# An antibody interface with a Pseudomonas CENP-V/GFA protein

The target was a CENP-V/GFA domain-containing protein from Pseudomonas. Its site combined strands bearing hydrophobic side chains with loops rich in charged ones.

Target sequence: MLKGSCLCGAVTYEVDTSLEKAIHCHCSMCRKAHGAAFATYTTVSKKSFRFTTGEADVAAYRSSPEVVRTFCRRCGSNLQFLRDGRDTLGLALGSLDSALGALPVDEIFTEAQPSWYQAPVRHG

Starting antibody Fv: VH: QVQLVQSGAEVKKPGSSVKVSCKASGYTFTDYTISWVRQAPGQGLEYLGIIHPEFGQTNYNEKFKGRVTITADKSTSTAYMELSSLRSEDTAVYYCARLSTPPLVIVYDASVWGQGTMVTVSS VL: DVVMTQSPLSLPVTLGQPASISCRSSQSLRDDLFGDTLYWFQQRPGQSPRRLIYEASKRDSGVPDRFSGSGSGTDFTLKISRVEAEDVGVYYCMQDLYGHKTFGQGTKLEIK

Predicted complex (target, then binder):
């Protein structure tokens, strides 16, 4: 059982499945929604996700005909990326509180990276 | 009973416009998208675009961008597709369809299609 | 534009026998968040289409279990384990990668 929350703690959730990978989406809508160079999601079955507290504080924004983005109305934390007619959702992975081991990472829409973005150099 | 009922057949001249209606019943109109698909005689299916009625968000097939306009009237639970600058190759049956399930519904809904509207463009 | 290519375009089948329809896309339909964005539709003679399969392999509500979808990436298959008279019609695949929906050309299934 994995657990997560928004920044202010008003919204909490549980995920009853293992997570397989992280996905960095560089598209302009994801960058604007998260205020970042990319948004990071993980795929979660809708059946394995539930809000545990504060569901009344979850707001939704329909960003295109078939896409809804949920967030905490109090603090703005992104929570879910939803597409109509899909059995899964994109969980905003930065909202997860439970510890994870390293996940494989996929990147999508890298052609939409902003002009100021440079991938970090790994030192090790 | 979930239904999509479309307006009747139309005969149009080249250069004119057509507006097809799609009245929804038996479900919450503002919870689901409406897609528009056409089929020329003896041909396959071709996607035109989609609307979510709650706030009117649309997306169009690029082939038709600039000629197609999709709208919805929440008070009458009716979607509309308007195609302008008609040509003979726009002769087709035009369908509206409810193809998506709302994002938090666990049980996947069956697709619902209108009966089709024949639009004939002849000079 | 993602091009969807079906084969065969015409498929005569004996009643009770299996049928298989292939659909190939010009690029991968794998959405890392949502899986394969491939759908199958059936259009019986004189009727509106109906969806059979969503997400490549999942049956729509009310679709008999003799219909199954499989495949991933660029290659997808619709199978009918035992063709019945009511299965006559045209079958279309459709991709929905990033919302830019395109259909294959259709496969006409007939009883011989």
């Amino acid at each position: 059982m994995l657990k997560g929350s928004c920044l202010c703690g008003a919204v909490t959730y549980e995920v009853d499945t293992s997570l397989e990978k992280a996905i960095h989406c560089h598209c302009s809508m994801c960058r604007k929604a998260h205020g970042a160079a990319f948004a990071t999601y993980t795929t979660v079955s809708k059946k394995s996700f539930r809000f545990t507290t504060g569901e009344a504080d979850v707001a939704a924004y329909r960003s295109s005909p078939e896409v809804v983005r949920t967030f905490c109305r109090r603090c703005g934390s992104n929570l879910q990326f939803l597409r109509d007619g899909r059995d899964t959702l994109g969980l905003a992975l930065g909202s997860l509180d439970s510890a994870l081991g390293a996940l494989p990472v996929d990147e999508i829409f890298t052609e939409a990276q902003p002009s100021w973005y440079q991938a970090p150099v790994r030192h090790g | 009973q979930v239904q999509l009922v479309q307006s009747g057949a139309e005969v149009k001249k080249p250069g004119s416009s057509v507006k097809v209606s799609c009245k929804a019943s038996g479900y919450t109109f503002t919870d689901y998208t409406i897609s528009w698909v056409r089929q020329a005689p003896g041909q396959g299916l071709e996607y035109l675009g989609i609307i979510h009625p709650e706030f009117g968000q649309t997306n169009y097939n690029e082939k038709f961008k600039g000629r197609v306009t999709i709208t919805a009237d929440k008070s009458t639970s009716t979607a509309y597709m308007e195609l302008s600058s008609l040509r003979s190759e726009d002769t087709a049956v035009y369908y509206c369809a409810r193809l998506s399930t709302p994002p938090l519904v666990i049980v996947y809904d069956a697709s619902v299609w209108g009966q089709g509207t024949m639009v004939t463009v002849s000079s | 534009d993602v091009v969807m290519t079906q084969s065969p375009l015409s498929l005569p089948v004996t009643l009770g026998q299996p049928a298989s329809i292939s659909c190939r896309s010009s690029q991968s339909l794998r959405d890392d968040l949502f899986g394969d964005t491939l759908y199958w539709f059936q259009q019986r003679p004189g009727q509106s289409p109906r969806r059979l399969i969503y997400e490549a392999s999942k049956r729509d509500s009310g679709v008999p279990d003799r219909f199954s979808g499989s495949g991933s990436g660029t290659d997808f298959t619709l199978k009918i384990s035992r063709v019945e008279a009511e299965d006559v019609g045209v079958y279309y695949c459709m991709q929905d990668l990033y919302g830019h929906k395109t259909f294959g050309q259709g496969t006409k299934l007939e009883i011989k």

Binding was never measured, and every structure and outcome here came from computational prediction. Each candidate was ranked against the template, the best design up to that point. Antibody residues are labelled VH or VL and numbered sequentially along each chain; unlabelled residues belong to the target.

## The VL loops and their VH neighbours

Candidate 1 had valine in place of VH Ser100 and leucine in place of VL Phe34. The serine had hydrogen-bonded to Glu66 and touched Asp84, while the phenylalanine had nestled among Phe81, Arg83, Arg86, Thr88 and Leu89. Predicted affinity was lower. No reliable pose emerged, so contacts could not explain the loss.

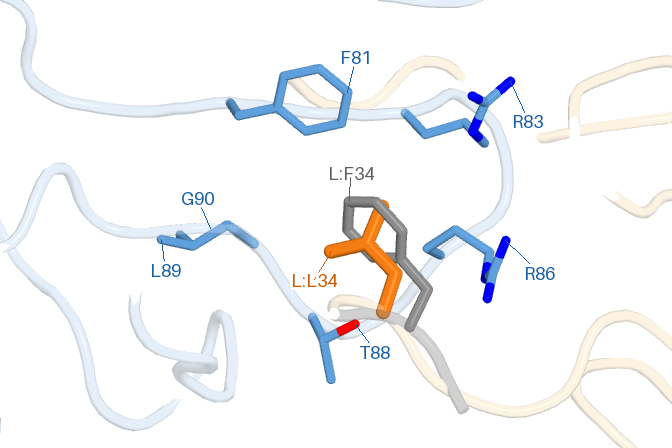
Leucine (orange) in place of VL Phe34 (gray), with target Phe81, Arg83, Arg86, Thr88 and Leu89 in blue. In every panel, a dashed line is a polar contact in that particular model; the text counts only contacts that most of the models share.

Candidate 2 carried aspartate in place of VH Leu99, proline in place of VH Tyr108 and phenylalanine in place of VL Leu33. VH Leu99 had lacked steady contacts, and the tyrosine had bonded to the Gly85 backbone. VL Leu33 had touched Ile23, Tyr41 and Phe81, its backbone bonding to Thr43 and Thr88.

This candidate was predicted to bind worse. The proline lost Gly85, and the phenylalanine reached Gly90 but gave up the Thr43 bond. A new charge and a rigid proline may have disturbed CDR-H3.

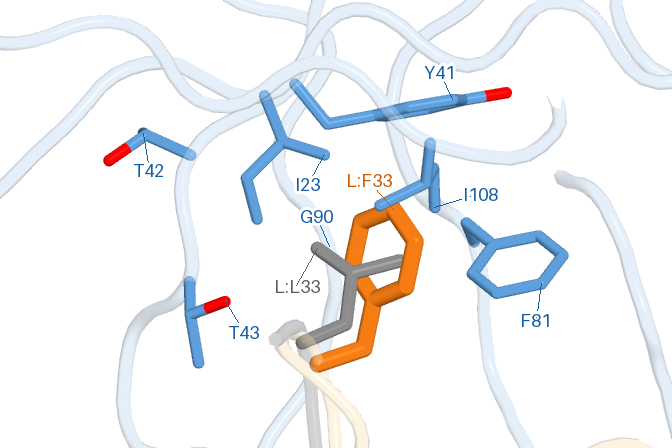
Phenylalanine in place of VL Leu33, near target Ile23, Tyr41, Thr43 and Phe81.

Candidate 3 put tryptophan in place of VL Tyr98, a CDR-L3 residue resting against Phe109. Predicted affinity was essentially unchanged, and the template stayed. The larger ring also reached Phe81 and Ile108, so extra contact alone was apparently not enough.

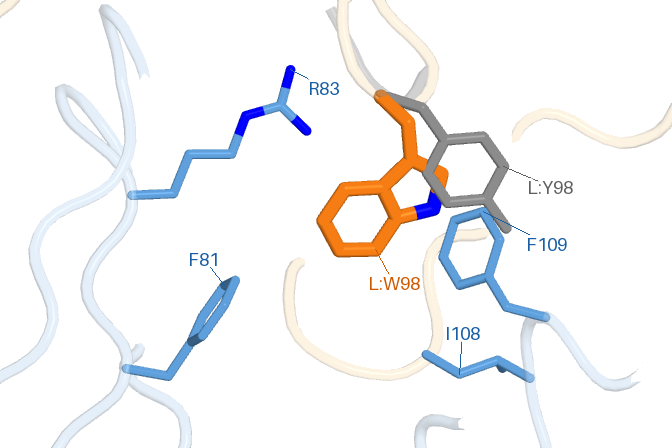
Tryptophan in place of VL Tyr98, near target Phe81, Ile108 and Phe109.

Candidate 4 combined histidine in place of VH Ile50, valine in place of VL Asp32 and tyrosine in place of VL Glu55. The isoleucine had lain against Pro65 and Glu66, the aspartate had formed a salt bridge with Lys21, and the glutamate had touched Arg86 and bonded to the Asp87 backbone. Predicted affinity fell sharply. With the pose uncertain and three regions altered, no single cause could be assigned.

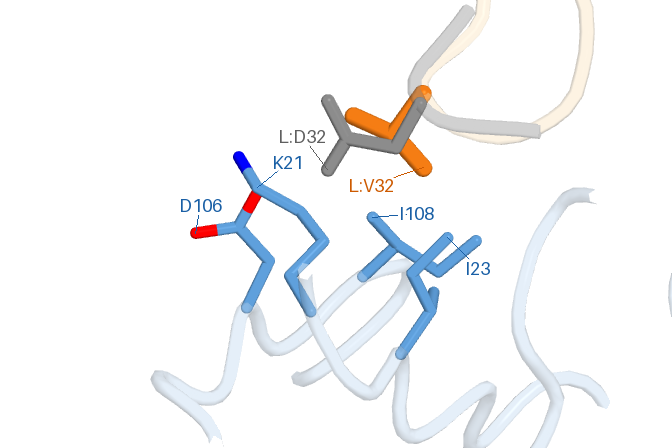
Valine in place of VL Asp32, near target Lys21, Ile23 and Asp106.

## CDR-H3 and the target loop around Gly85

Candidate 5 had alanine in place of VH Pro103, which had contacted Val68 and Leu82 and bonded through its backbone to Lys46. It was predicted to bind better and became the template. The alanine kept those contacts, added packing against Arg83 and Asp84, and made a backbone hydrogen bond to Asp84. Proline lacks an amide hydrogen, so supplying that donor plausibly explained the gain.

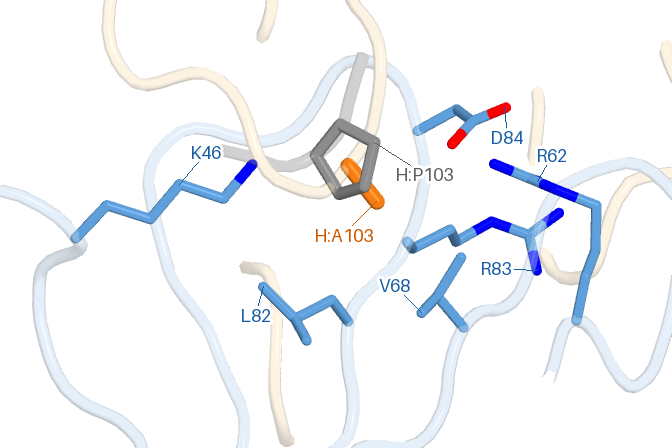
Alanine in place of VH Pro103, near target Lys46, Val68, Leu82 and Asp84.

Candidate 6 brought serine in place of VH Thr101 and glutamate in place of VH Asp109. The threonine had shared a backbone hydrogen bond with Gly85; the aspartate had no steady target partner. Predicted affinity was higher, and both substitutions were carried forward. Neither position changed its contacts, which left the gain unexplained.

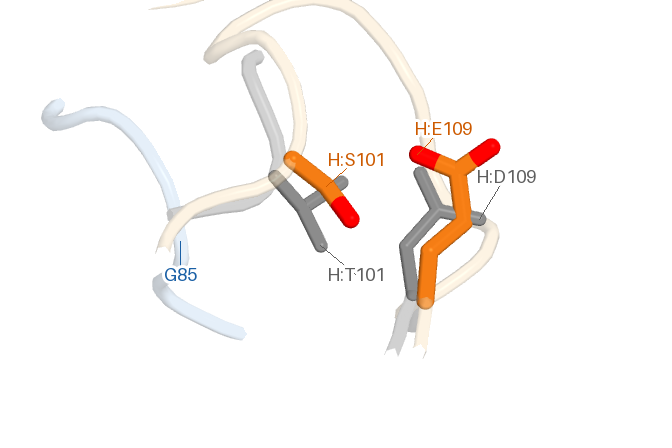
Serine in place of VH Thr101 and glutamate in place of VH Asp109, with target Gly85.

Candidate 7 had histidine in place of VH Thr33, which had only grazed Pro65, Glu66 and Asp84, and threonine in place of VH Ser100, which had touched Asp84. It was predicted to bind far worse. Both new residues met Asp84, the threonine also met Gly85, and VL Glu55 lost its bond to Asp87. Added bulk may have displaced this target loop.

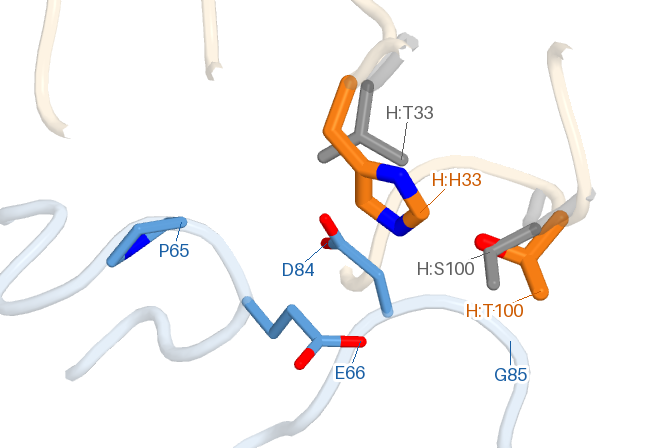
Histidine in place of VH Thr33 and threonine in place of VH Ser100, near target Glu66, Asp84 and Gly85.

Candidate 8 placed lysine in place of VH Ser101, the backbone partner of Gly85. Predicted affinity dropped. The backbone bond survived, and the lysine even added packing on Gly85 and a salt bridge to Asp87. These contacts did not explain the loss, though ordering and desolvating a lysine can cost more than its salt bridge returns.

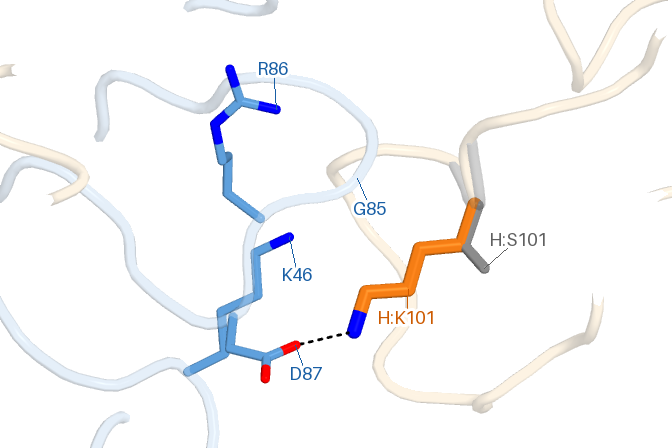
Lysine in place of VH Ser101, near target Lys46, Gly85 and Asp87.

Candidate 9 had valine in place of VH Ala103, leucine in place of VH Val105 and valine in place of VH Ile106. The alanine had sat against Val68 and Leu82 through Asp84, VH Val105 had brushed Lys46, and the isoleucine had touched Lys47. The combination was predicted to bind worse. Both new valines preserved their positions' contacts, but the new leucine found no steady partner, and neighbouring VH Leu104 lost Val68 and Leu82. The loop tip had probably shifted off this hydrophobic patch.

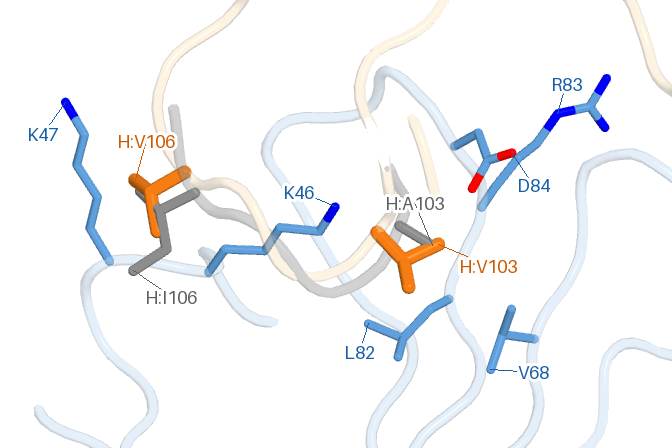
Valines in place of VH Ala103 and VH Ile106, near target Lys46, Lys47, Val68 and Leu82.

## CDR-L1 and the surface around Ile23

Candidate 10 carried tyrosine in place of VL Asp32, tyrosine in place of VL Lys58 and methionine in place of VL Tyr98. The aspartate had paired with Lys21 and touched Ile23 and Ile108, close to the like-charged Asp106. The lysine had paired with Asp87, and VL Tyr98 had touched Phe109.

Predicted affinity was about the same, so the template stood. Both salt bridges disappeared, VL Tyr32 packed against Ile23, Asp106 and Ile108, and the methionine retained Phe109. Gains and losses may have cancelled.

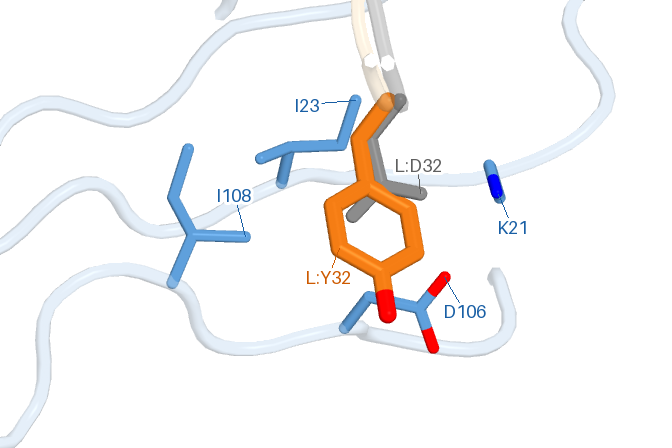
Tyrosine in place of VL Asp32, near target Lys21, Ile23, Asp106 and Ile108.

Candidate 11 had threonine in place of VH Ser101, phenylalanine in place of VL Leu33 and serine in place of VL Asp96. VH Ser101 had bonded to Gly85, the leucine had lain against Ile23, Tyr41 and Phe81, and the aspartate had formed a salt bridge with Arg86. Predicted affinity was much lower, and the antibody could not be placed with confidence. Removing the charge partner of Arg86 was one possible cause.

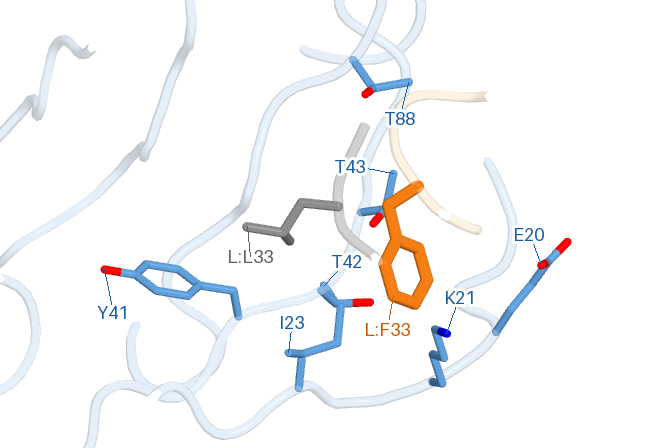
Phenylalanine in place of VL Leu33, laid onto the template's pose near target Ile23, Tyr41 and Thr43.

Candidate 12 isolated phenylalanine in place of VL Leu33, on that same hydrophobic patch. It was predicted to bind about as well as the template and was not kept. The ring added Gly90 and VL Asp96 gained a salt bridge to Arg83, but the Thr43 bond went and VL Phe34 lost Leu89. This tolerance suggested that the losses in candidates 2 and 11 involved their other substitutions.

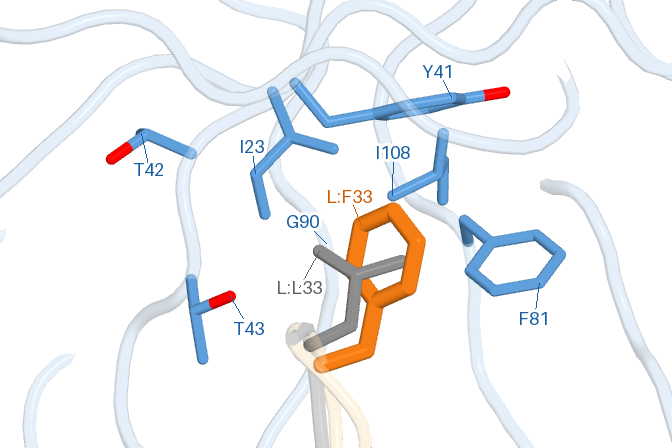
Phenylalanine in place of VL Leu33, with target Ile23, Tyr41, Phe81 and Gly90.

## The VH contacts from Arg62 to Val68

Candidate 13 had tryptophan in place of VH His52 and alanine in place of VH Ser100. The histidine had hydrogen-bonded to Arg62 and touched Pro65, while the serine had touched Asp84. The pair was predicted to bind worse. Alanine retained Asp84, but tryptophan merely leaned on Arg62; VH Ile50 also lost Pro65, and VH Gln57 its packing on Arg62. The bulky ring may have pushed CDR-H2 away.

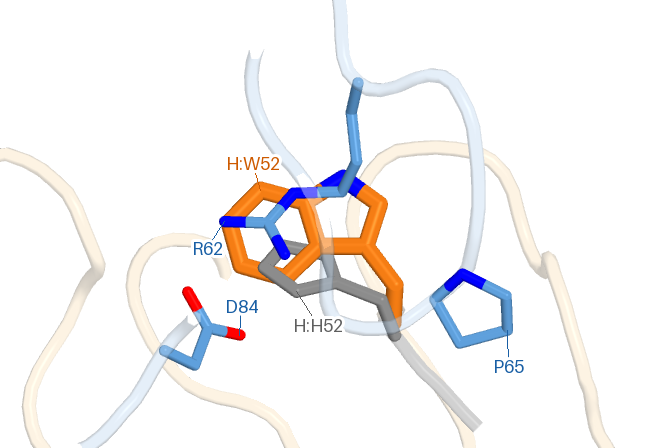
Tryptophan in place of VH His52, near target Arg62 and Pro65.

Candidate 14 combined phenylalanine in place of VH Leu104, glycine in place of VH Val107 and tyrosine in place of VL Asp32. The leucine had touched Val68 and Leu82, the valine had made no steady contact, and the aspartate had paired with Lys21 near Asp106.

Predicted affinity rose, and all three entered the template. The phenylalanine extended to Ala60 and Thr70, although VH Ala103 gave up Leu82 and Arg83. The tyrosine packed against Asp106, and VL Leu33 reached Gly90. Broader hydrophobic coverage and relief of charge repulsion were plausible contributors, but no substitution was tested alone.

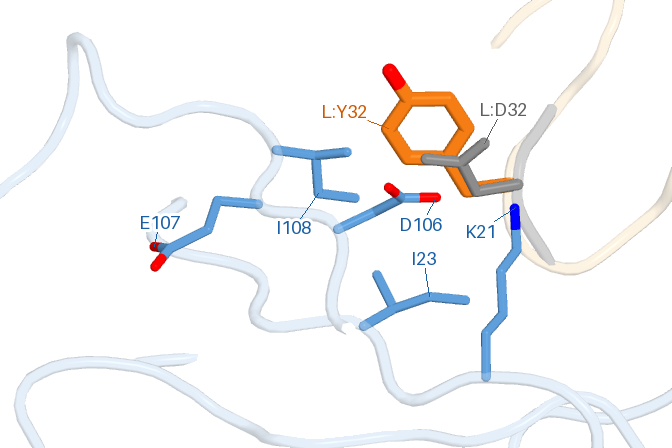
Tyrosine in place of VL Asp32, with target Lys21, Ile23, Asp106 and Ile108.

Candidate 15 had lysine in place of VH Ile50, which had touched Pro65 and Glu66, and tryptophan in place of VH His52, the hydrogen-bond partner of Arg62. It was predicted to bind much worse. The lysine formed a salt bridge with Glu66, yet both positions lost Pro65, the histidine's bond vanished, and VL Asp96 lost its bridge to Arg86. The new charge pair apparently could not offset a poorer fit.

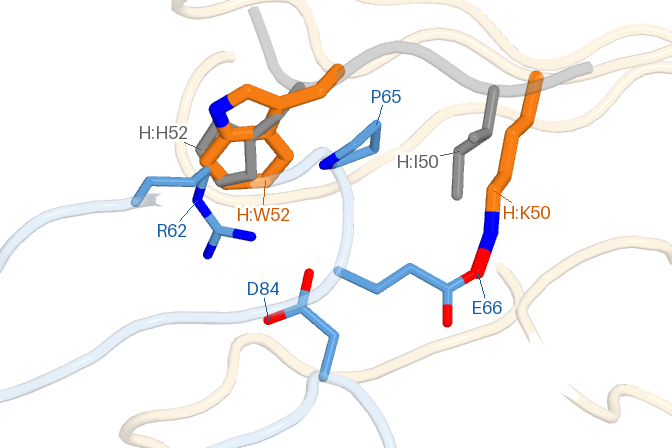
Lysine in place of VH Ile50 and tryptophan in place of VH His52, near target Arg62, Pro65 and Glu66.

## CDR-L1 and the adjoining loops

Candidate 16 carried isoleucine in place of VH Tyr108, histidine in place of VL Tyr32 and serine in place of VL Thr37. VH Tyr108 had touched Gly85, VL Tyr32 had covered Ile23, Asp106 and Ile108, and the threonine had scarcely reached Arg86.

Predicted affinity hardly moved, and the template remained. The isoleucine added Arg86 and Asp87, the histidine bonded to Lys21 and Asp106, and the serine bonded to Arg86. Losses elsewhere, including the bond from VL Leu33 to Thr88, may have balanced these gains.

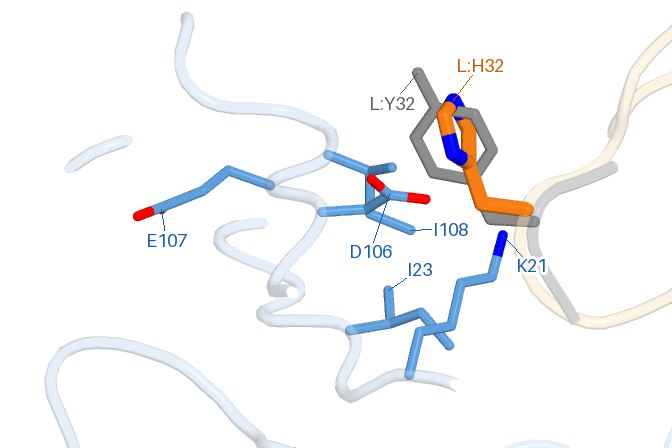
Histidine in place of VL Tyr32, near target Lys21, Ile23, Asp106 and Ile108.

Candidate 17 had glutamine in place of VL Leu33, which had contacted Ile23, Tyr41, Phe81 and Gly90, and leucine in place of VL Gly99, which had skimmed Glu66 and Arg83. Predicted affinity was far lower. The glutamine kept only Ile23 and the backbone bond to Thr88, while the new leucine barely reached Arg83. A polar amide probably suited the hydrophobic patch poorly, though replacing glycine could also have strained CDR-L3.

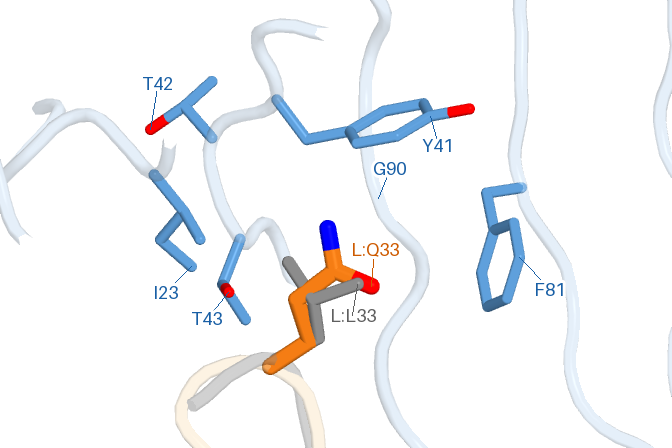
Glutamine in place of VL Leu33, near target Ile23, Tyr41, Phe81 and Gly90.

## The whole interface

Candidate 14 ranked best overall and was predicted to bind far better than the start, with a confidently modelled interface. It carried VH Ser101, VH Ala103, VH Phe104, VH Gly107, VH Glu109 and VL Tyr32.

Final sequence: VH: QVQLVQSGAEVKKPGSSVKVSCKASGYTFTDYTISWVRQAPGQGLEYLGIIHPEFGQTNYNEKFKGRVTITADKSTSTAYMELSSLRSEDTAVYYCARLSSPAFVIGYEASVWGQGTMVTVSS VL: DVVMTQSPLSLPVTLGQPASISCRSSQSLRDYLFGDTLYWFQQRPGQSPRRLIYEASKRDSGVPDRFSGSGSGTDFTLKISRVEAEDVGVYYCMQDLYGHKTFGQGTKLEIK

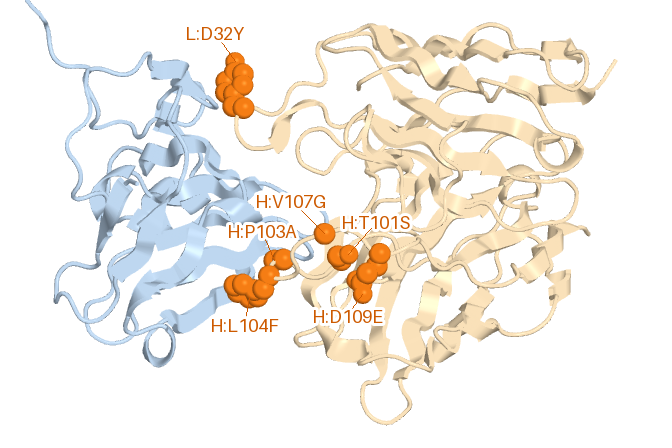
The final complex, with the target pale blue, the antibody pale orange and side chains that differ from the start as orange spheres.

In CDR-H3, the predictions favored a small residue at VH 103 with a backbone free to bond to Asp84, and serine over lysine at VH 101 beside Gly85. They also favored aromatic rings at VH 104, over Val68 and Leu82, and at VL 32, beside Asp106, although that evidence came from combined substitutions.

Elsewhere, the favored designs kept leucine or phenylalanine at VL 33 against Ile23, Tyr41 and Phe81, phenylalanine at VL 34, and aspartate at VL 96 opposite Arg86. VH Ile50 and VH His52 covered Pro65, with the histidine bonding to Arg62. Mostly through combined changes, the predictions argued against extra bulk near Asp84 or Pro65, a polar side chain at VL 33, and lysines that added a salt bridge without a better fit.